# Designing a minibinder for a Burkholderiales phosphatase-domain protein

The target is a tyrosine-specific protein phosphatase domain-containing protein from Burkholderiales.

Target sequence: MRFNNISDTTPEREQRLVRVLSRHAAAKREPLAGEVCVSITNPRQSAPPLEGYADILRLGFHDTDREGGNFTVMSRAHAQAVLEFAAKHKAAPLMVHCEAGASRSVGIGLFLAAWLNRPLLLTATDVLEPNPWVINQLRAAALFRGLSQCDWRLLTCALFGSKDNLAKKTPD

Starting binder sequence: MKEELERLLEEVRNADPDEYDELKKRARKMAAAVNKSDDINEEIPDVQSKIKGALVELAERKRRRQ

Folding the sequences together gives this model.
């Protein structure tokens, strides 16, 4: 079975999707009505043609987990912008893309689907390597912003790994 | 360093799907070498992104051949 959280789609479920695509697929696709986009490119890379989206957040950072050489990591400011954008558009279908659709956009898509409690549609699951720096930056930004938001216990369990079990199972 | 990455990109584009695991391993080694390099050619990250995209396509071909 594919790892695309939806095997059959009603219009209502489709309106709630968080969808992750490659740059190429994103540029070819006709968006759903009201759909918004988080568009990730490398810094200074030309923007893909994304027509018909109700709003687009464009960010430039590389697929890396450490700063150095030719590489720029996702900043805290980038992560804050993602969360603000998602909160602004919490009722809209959401597409996230990067170049390959396999790492940066997957990290963002996984995080936002969990944070917003929405279905996630990914492409090919056996090649996906969610960028851990992206997830950590989003987690840090969410903690700063989101103590008043949703069930953080479940979100941190899904994203942090083993430490969440300690918080639930071994009361400190 | 760009030239080595462009050669790897071409290899991935022309590869048989059974070569996926080996080529992915080579791409990770190249990414580590690039990260430690002093080469400031801004095209290097763009070529790396293309390699990752080509690997995704190769993996999909591997899955479909099943």
């Amino acid at each position: 079975m594919r790892f695309n959280n939806i095997s059959d789609t009603t219009p209502e479920r489709e309106q709630r999707l968080v969808r992750v695509l490659s740059r190429h697929a994103a540029a070819k696709r006709e968006p759903l009505a009201g759909e918004v986009c988080v568009s990730i490119t490398n810094p200074r890379q030309s923007a893909p043609p994304l027509e018909g989206y109700a709003d687009i957040l464009r960010l430039g950072f590389h697929d890396t987990d450490r700063e150095g050489g030719n590489f720029t990591v996702m900043s805290r400011a980038h992560a804050q912008a993602v969360l603000e954008f998602a909160a602004k558009h919490k009722a809209a279908p959401l597409m996230v893309h990067c170049e390959a659709g396999a790492s940066r956009s997957v990290g963002i898509g996984l995080f936002l689907a969990a944070w917003l409690n929405r279905p996630l549609l990914l492409t090919a699951t056996d090649v996906l390597e969610p960028n851990p720096w992206v997830i950590n930056q989003l987690r840090a930004a969410a903690l700063f912003r989101g103590l008043s938001q949703c069930d953080w216990r479940l979100l941190t369990c899904a994203l942090f790994g083993s430490k969440d079990n300690l918080a639930k199972k071994t009361p400190d | 360093m760009k030239e080595e990455l462009e050669r790897l990109l071409e290899e991935v584009r022309n590869a048989d799907p059974d070569e996926y695991d080996e080529l992915k391993k080579r791409a990770r080694k190249m990414a580590a070498a690039v990260n430690k390099s002093d080469d400031i050619n801004e095209e290097i990250p763009d070529v790396q992104s293309k390699i990752k995209g080509a690997l995704v396509e190769l993996a999909e071909r591997k899955r479909r051949r099943q």

Every structure and outcome here is computed, and none rests on a binding measurement.

## 1. S49N

Binder Ser49, in helix 3, hydrogen-bonds to target Asn42 and rests against Glu99. Asparagine here is predicted to be deleterious. The model cannot place the mutant reliably, perhaps because the larger amide does not fit where a small hydroxyl does.

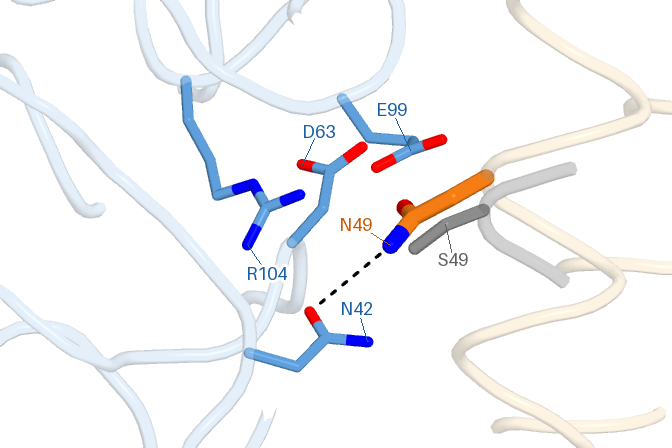
S49N beside Asn42, Asp63, Glu99 and Arg104, with the old side chain gray, the new one orange and target residues blue. Only one of the repeated predictions is pictured each time, with dashes for its possible hydrogen bonds; the text goes by what most predictions agree on, which may be fewer bonds.

## 2. V56L

Further along helix 3, binder Val56 lies against target Val127. With leucine, the mutant is less likely to bind, by the model, and has no dependable pose. Both residues are hydrophobic, so leucine's longer reach or different branching is the probable cause.

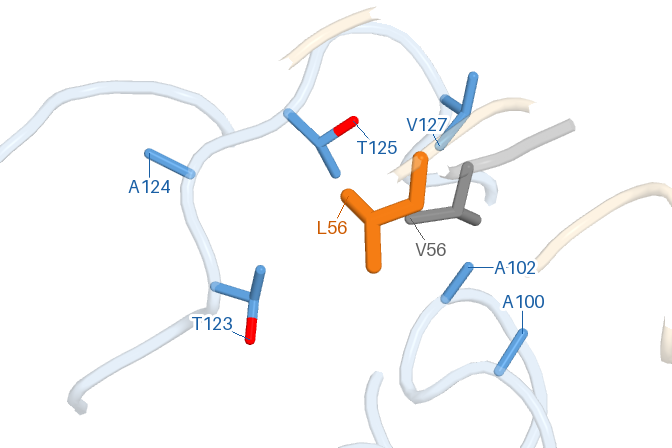
V56L with target Ala100, Ala124 and Val127.

## 3. K52R

Binder Lys52, also in helix 3, forms a salt bridge with target Asp63 and touches Ala100. The arginine mutant is predicted to bind more weakly, and its placement is uncertain. Charge is preserved, which suggests that the site suits a slender lysine better than a broad guanidinium group.

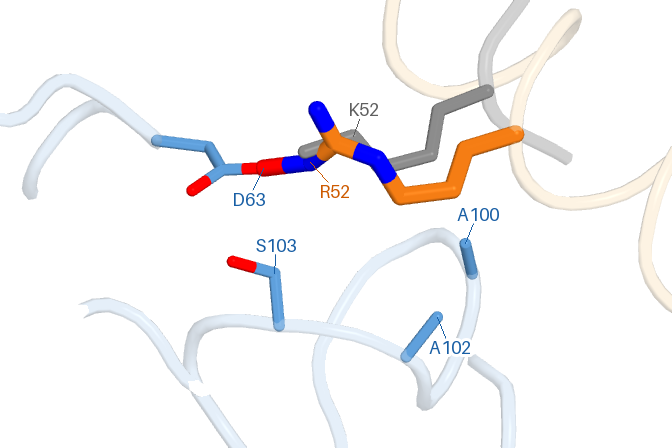
K52R with target Asp63, Ala100, Ala102 and Ser103.

## 4. E42D

Early in helix 3, binder Glu42 pairs with target Arg44. Shortening it to aspartate is predicted to be neutral. The salt bridge survives, so either acid apparently reaches the arginine, although binder Val56 loses touch with target Val127. The parent sequence stays unchanged.

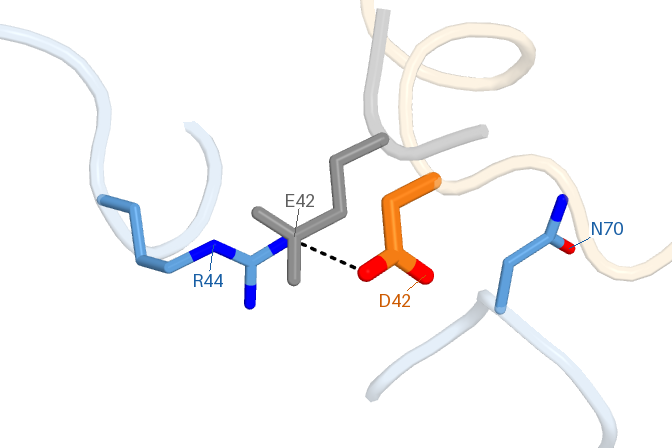
E42D with target Arg44 and Asn70.

## 5. Y20F

Binder Tyr20, in helix 2, leans on target Val127. Removing its hydroxyl makes no appreciable difference to predicted binding, and the change is not kept. Phenylalanine still meets Val127. Binder Lys24 trades its salt bridge with target Glu129 for a hydrogen bond to the Asp126 backbone. Binder Ala59 also reaches Asp126, while Val56 leaves target Val127. These gains and losses may cancel.

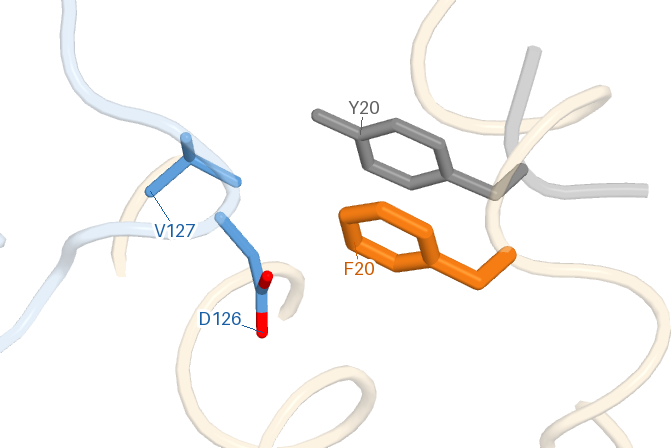
Y20F with target Asp126 and Val127.

## 6. E60K

Binder Glu60, late in helix 3, contacts target Ala124. Reversing its charge is predicted to be neutral, and glutamate stays. The lysine only grazes target Thr123, suggesting that this position is peripheral.

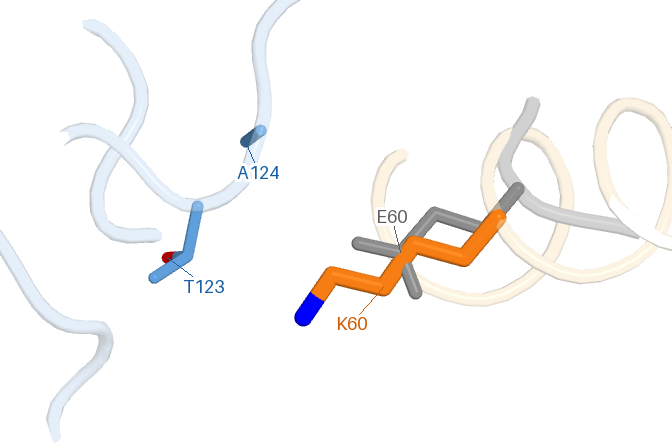
E60K with target Thr123 and Ala124.

## 7. P45F

Binder Pro45, in helix 3, nestles against target His62, Asn70 and Phe71. Phenylalanine is predicted to weaken binding. No well-defined complex emerges; the large, rigid ring may be a poor match for the space among these loop residues.

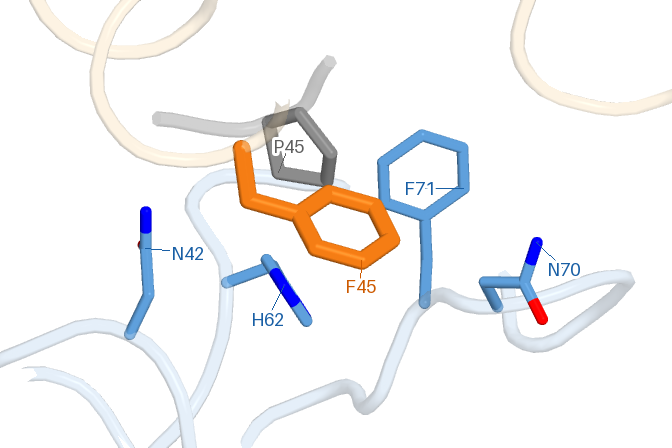
P45F with target Asn42, His62, Asn70 and Phe71.

## 8. S49P

This mutant puts proline in place of binder Ser49, the partner of target Asn42 and Glu99. By the model, it is less likely to bind. Its pose is unresolved, but proline lacks the hydroxyl and tends to distort helices. Together with the asparagine result, this points to a need for a small hydrogen-bonding side chain.

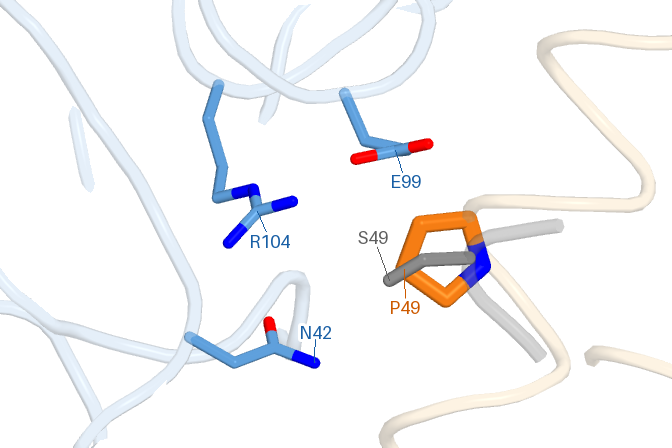
S49P with target Asn42, Glu99 and Arg104.

## 9. K52D

Aspartate replaces binder Lys52, which pairs with target Asp63 and contacts Ala100. The change is predicted to be deleterious, leaving no trustworthy pose. An acid would be expected to repel Asp63. Since arginine also does worse, both the charge and the shape of lysine seem to matter.

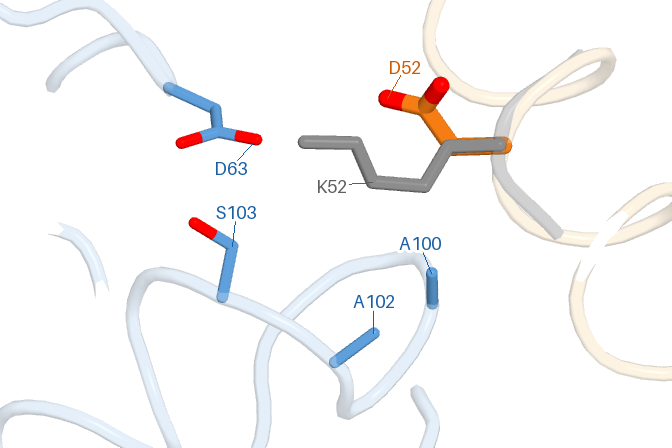
K52D laid onto the parent's pose, with target Asp63, Ala100, Ala102 and Ser103.

## 10. P45L

Leucine replaces binder Pro45 against target His62, Asn70 and Phe71. This mutant is predicted to bind far more tightly and becomes the parent sequence.

Leu45 keeps the His62 and Phe71 contacts and reaches Thr64 in place of Asn70. Its branched, nonpolar side chain probably fills this patch better than either proline or phenylalanine.

The whole pose also shifts. Binder Asn35 gains a backbone hydrogen bond with target Arg66, Ile40 settles against that arginine, and Lys24 meets target Val127. In exchange, binder Lys24 and Arg28 lose their salt bridges to target Glu129, and Val34 leaves target Phe71. Some of the benefit may come from this repositioning.

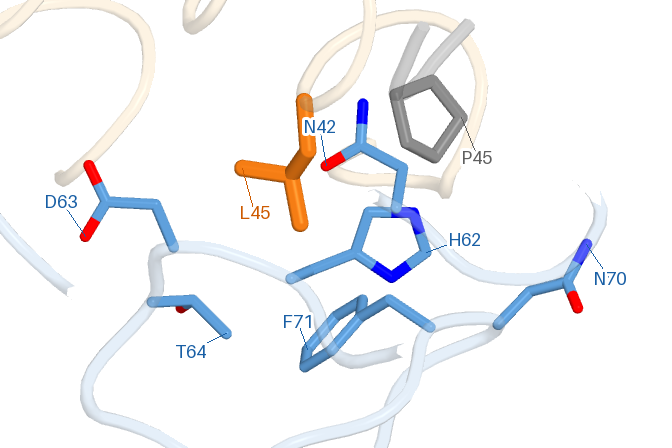
P45L with target His62, Thr64, Asn70 and Phe71.

## 11. S37D

In the loop before helix 3, binder Ser37 has a backbone hydrogen bond with target Arg66. Aspartate leaves predicted binding about the same and is not adopted. The bond persists and no salt bridge appears, so the side chain seems to matter little.

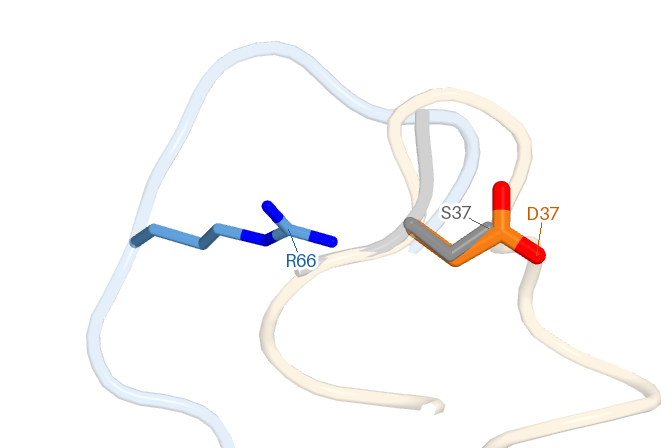
S37D with target Arg66.

## 12. N41T

Binder Asn41, in the same loop, just brushes target Asn70 and Phe71. Threonine is predicted to be neutral, so asparagine remains. The new side chain makes only faint contact with Asn70, as befits a position at the rim of the interface.

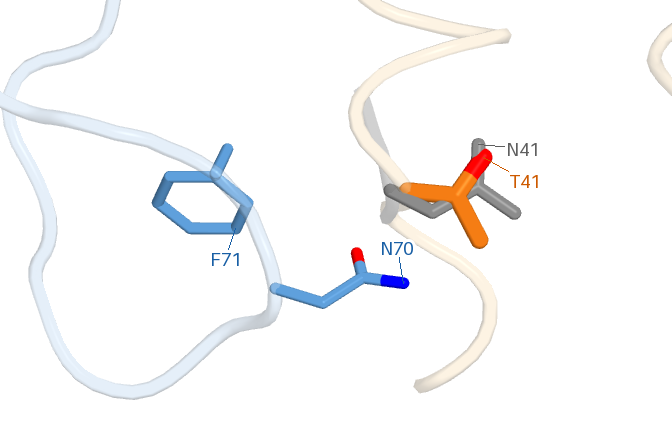
N41T with target Asn70 and Phe71.

## 13. I40L

Binder Ile40, another loop residue, sits against target Arg66 and Phe71. Its isomer leucine is predicted to bind more weakly. Yet both contacts remain, binder Val56 regains target Val127, and binder Arg64 is no longer close to the like-charged target Lys28. The contacts do not explain the loss.

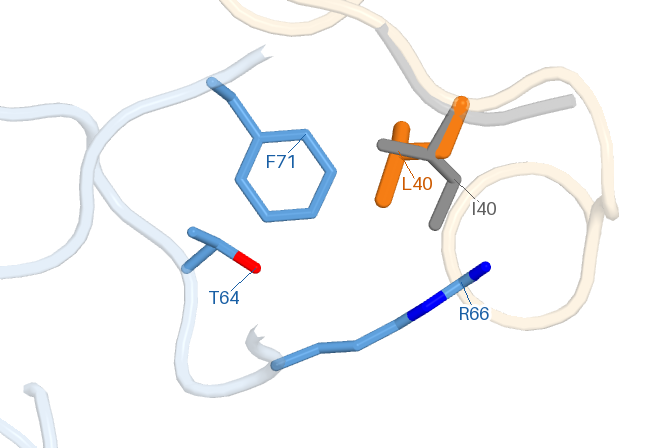
I40L with target Thr64, Arg66 and Phe71.

## 14. G53A

Binder Gly53, in the middle of helix 3, scarcely reaches target Glu99 and Ala100. Alanine is predicted to be beneficial, and P45L/G53A becomes the parent sequence. The added methyl fits against both residues, probably filling a small gap while steadying the helix. Binder Val56 regains target Val127 and binder Arg64 parts from target Lys28, but both also happen with I40L, so they are unlikely to explain the gain alone.

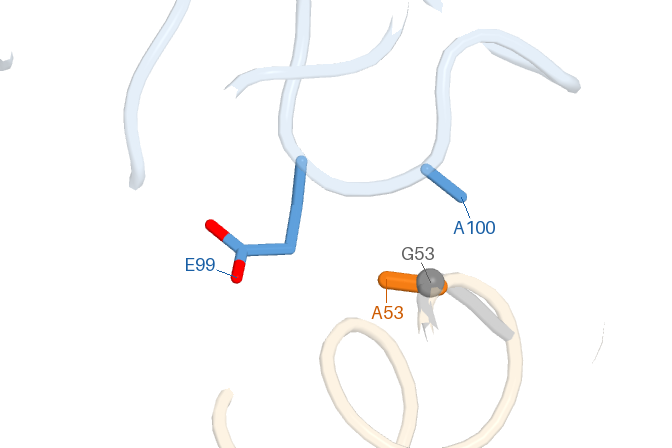
G53A with target Glu99 and Ala100.

## 15. L45H

Binder Leu45 contacts target His62, Thr64 and Phe71. With histidine, the mutant is much less likely to bind, by the model, which finds no convincing arrangement. A flat, polar ring presumably cannot reproduce leucine's nonpolar fit.

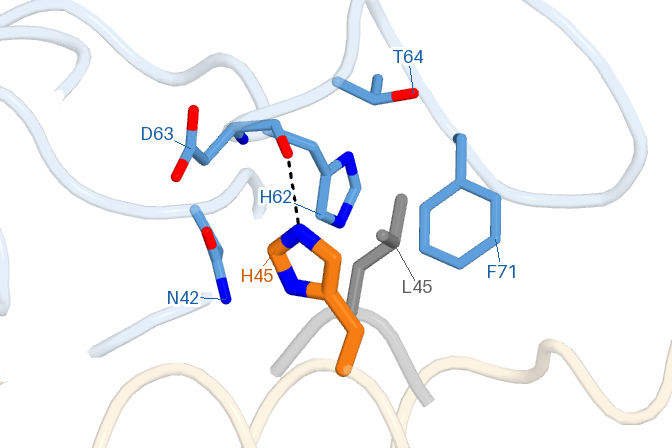
L45H with target His62, Thr64 and Phe71.

## 16. D46L

Binder Asp46, in helix 3, lies against target Asn42 and hydrogen-bonds to both it and His62. Leucine is predicted to be strongly deleterious. The binder's position becomes uncertain, probably because a hydrocarbon side chain leaves these polar groups without their partner.

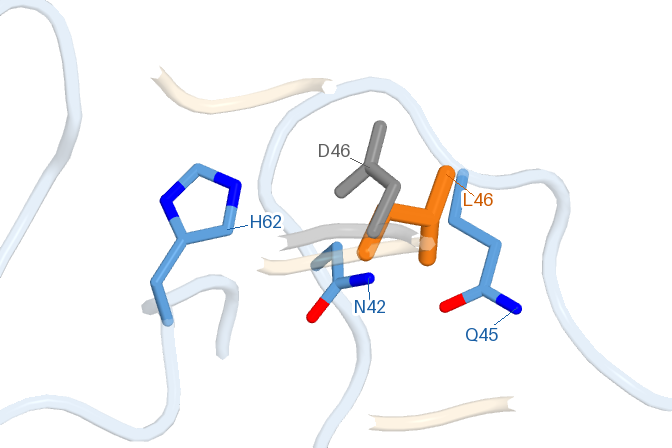
D46L laid onto the parent's pose, with target Asn42, Gln45 and His62.

## 17. L45M

Methionine takes the place of binder Leu45, among target His62, Thr64 and Phe71. Predicted binding is far weaker, with no reliable pose. Methionine is nonpolar but unbranched and flexible. Alongside the results for proline, phenylalanine and histidine, this suggests that leucine's shape counts for more than hydrophobicity alone.

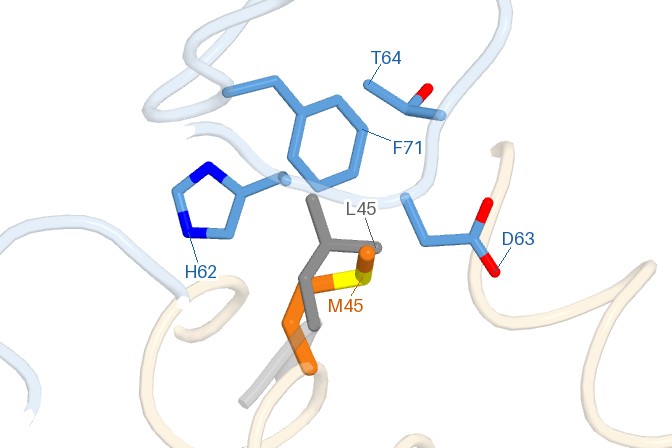
L45M with target His62, Thr64 and Phe71.

## 18. Y20F

In the current parent sequence, binder Tyr20 only skims target Asp126 and Val127. With phenylalanine, the mutant is predicted to bind more tightly, and the change is carried forward. The ring now lies against both residues, perhaps approaching more closely without its hydroxyl. The same change is neutral in the starting binder, so its value appears to depend on the context set by P45L/G53A.

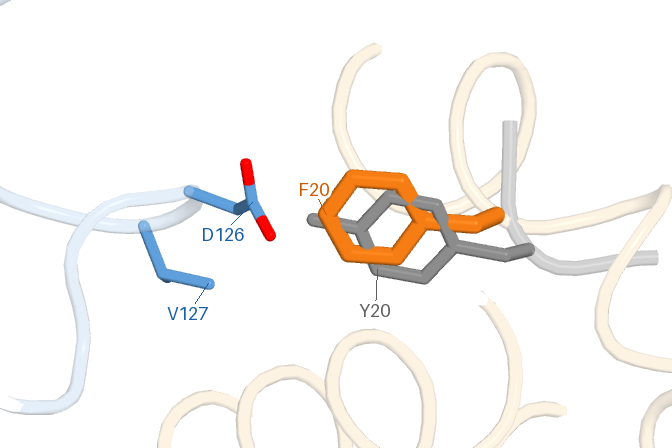
Y20F with target Asp126 and Val127.

## 19. E42A

Binder Glu42 forms a salt bridge with target Arg44, touches Phe71 and makes a backbone-to-backbone hydrogen bond with Asn70. Trimming it to alanine is predicted to be neutral, and glutamate is retained. The salt bridge disappears, but Ala42 keeps a backbone hydrogen bond to Asn70 and rests against Asn70 and Phe71. The charge pair seems dispensable.

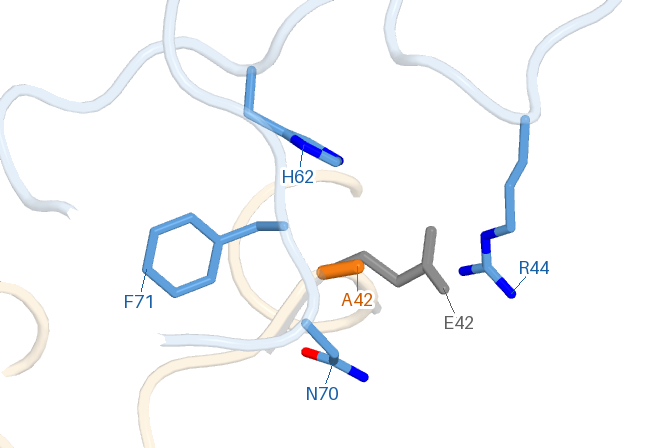
E42A with target Arg44, Asn70 and Phe71.

## The final design and what the target wants

The best design is Y20F/P45L/G53A. It has a confidently modelled interface and is predicted to bind far more tightly than the starting binder.

Final binder sequence: MKEELERLLEEVRNADPDEFDELKKRARKMAAAVNKSDDINEEILDVQSKIKAALVELAERKRRRQ

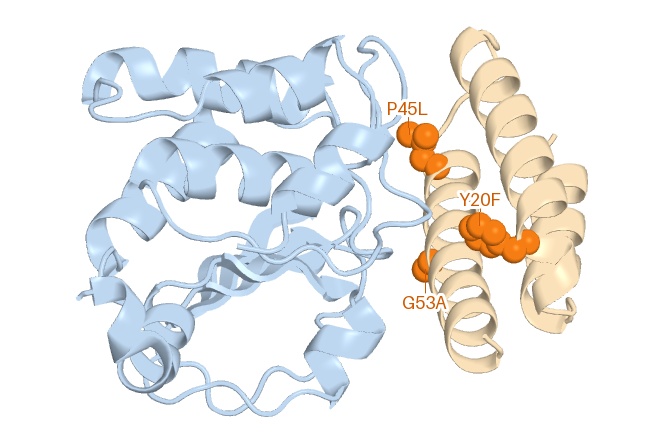
The final complex, with the target pale blue, the binder pale orange and side chains that differ from the start as orange spheres.

The predictions favor a closely fitted face on binder helix 3. Position 45 wants leucine against target His62, Thr64 and Phe71. Binder Asp46 and Ser49 supply hydrogen bonds to target Asn42, with Asp46 also engaging His62. Position 52 wants lysine, which in the final model pairs with target Asp63 and Glu129. Small nonpolar residues complete the face: alanine at 53 against target Glu99 and Ala100, and valine at 56 against target Ala100, Ala124 and Val127.

On the flanks, the model prefers isoleucine at binder position 40, beside target Phe71, and, in the improved binder, phenylalanine at 20, against target Asp126 and Val127. Binder positions 37, 41, 42 and 60 tolerate the changes tried but gain nothing from them.

The predictions argue against aromatic rings or methionine at binder position 45, a hydrophobic replacement for Asp46, asparagine or proline at 49, and an acid at 52. Even conservative changes, such as K52R, V56L and I40L, are disfavored, so side-chain shape appears to matter here as much as charge or polarity.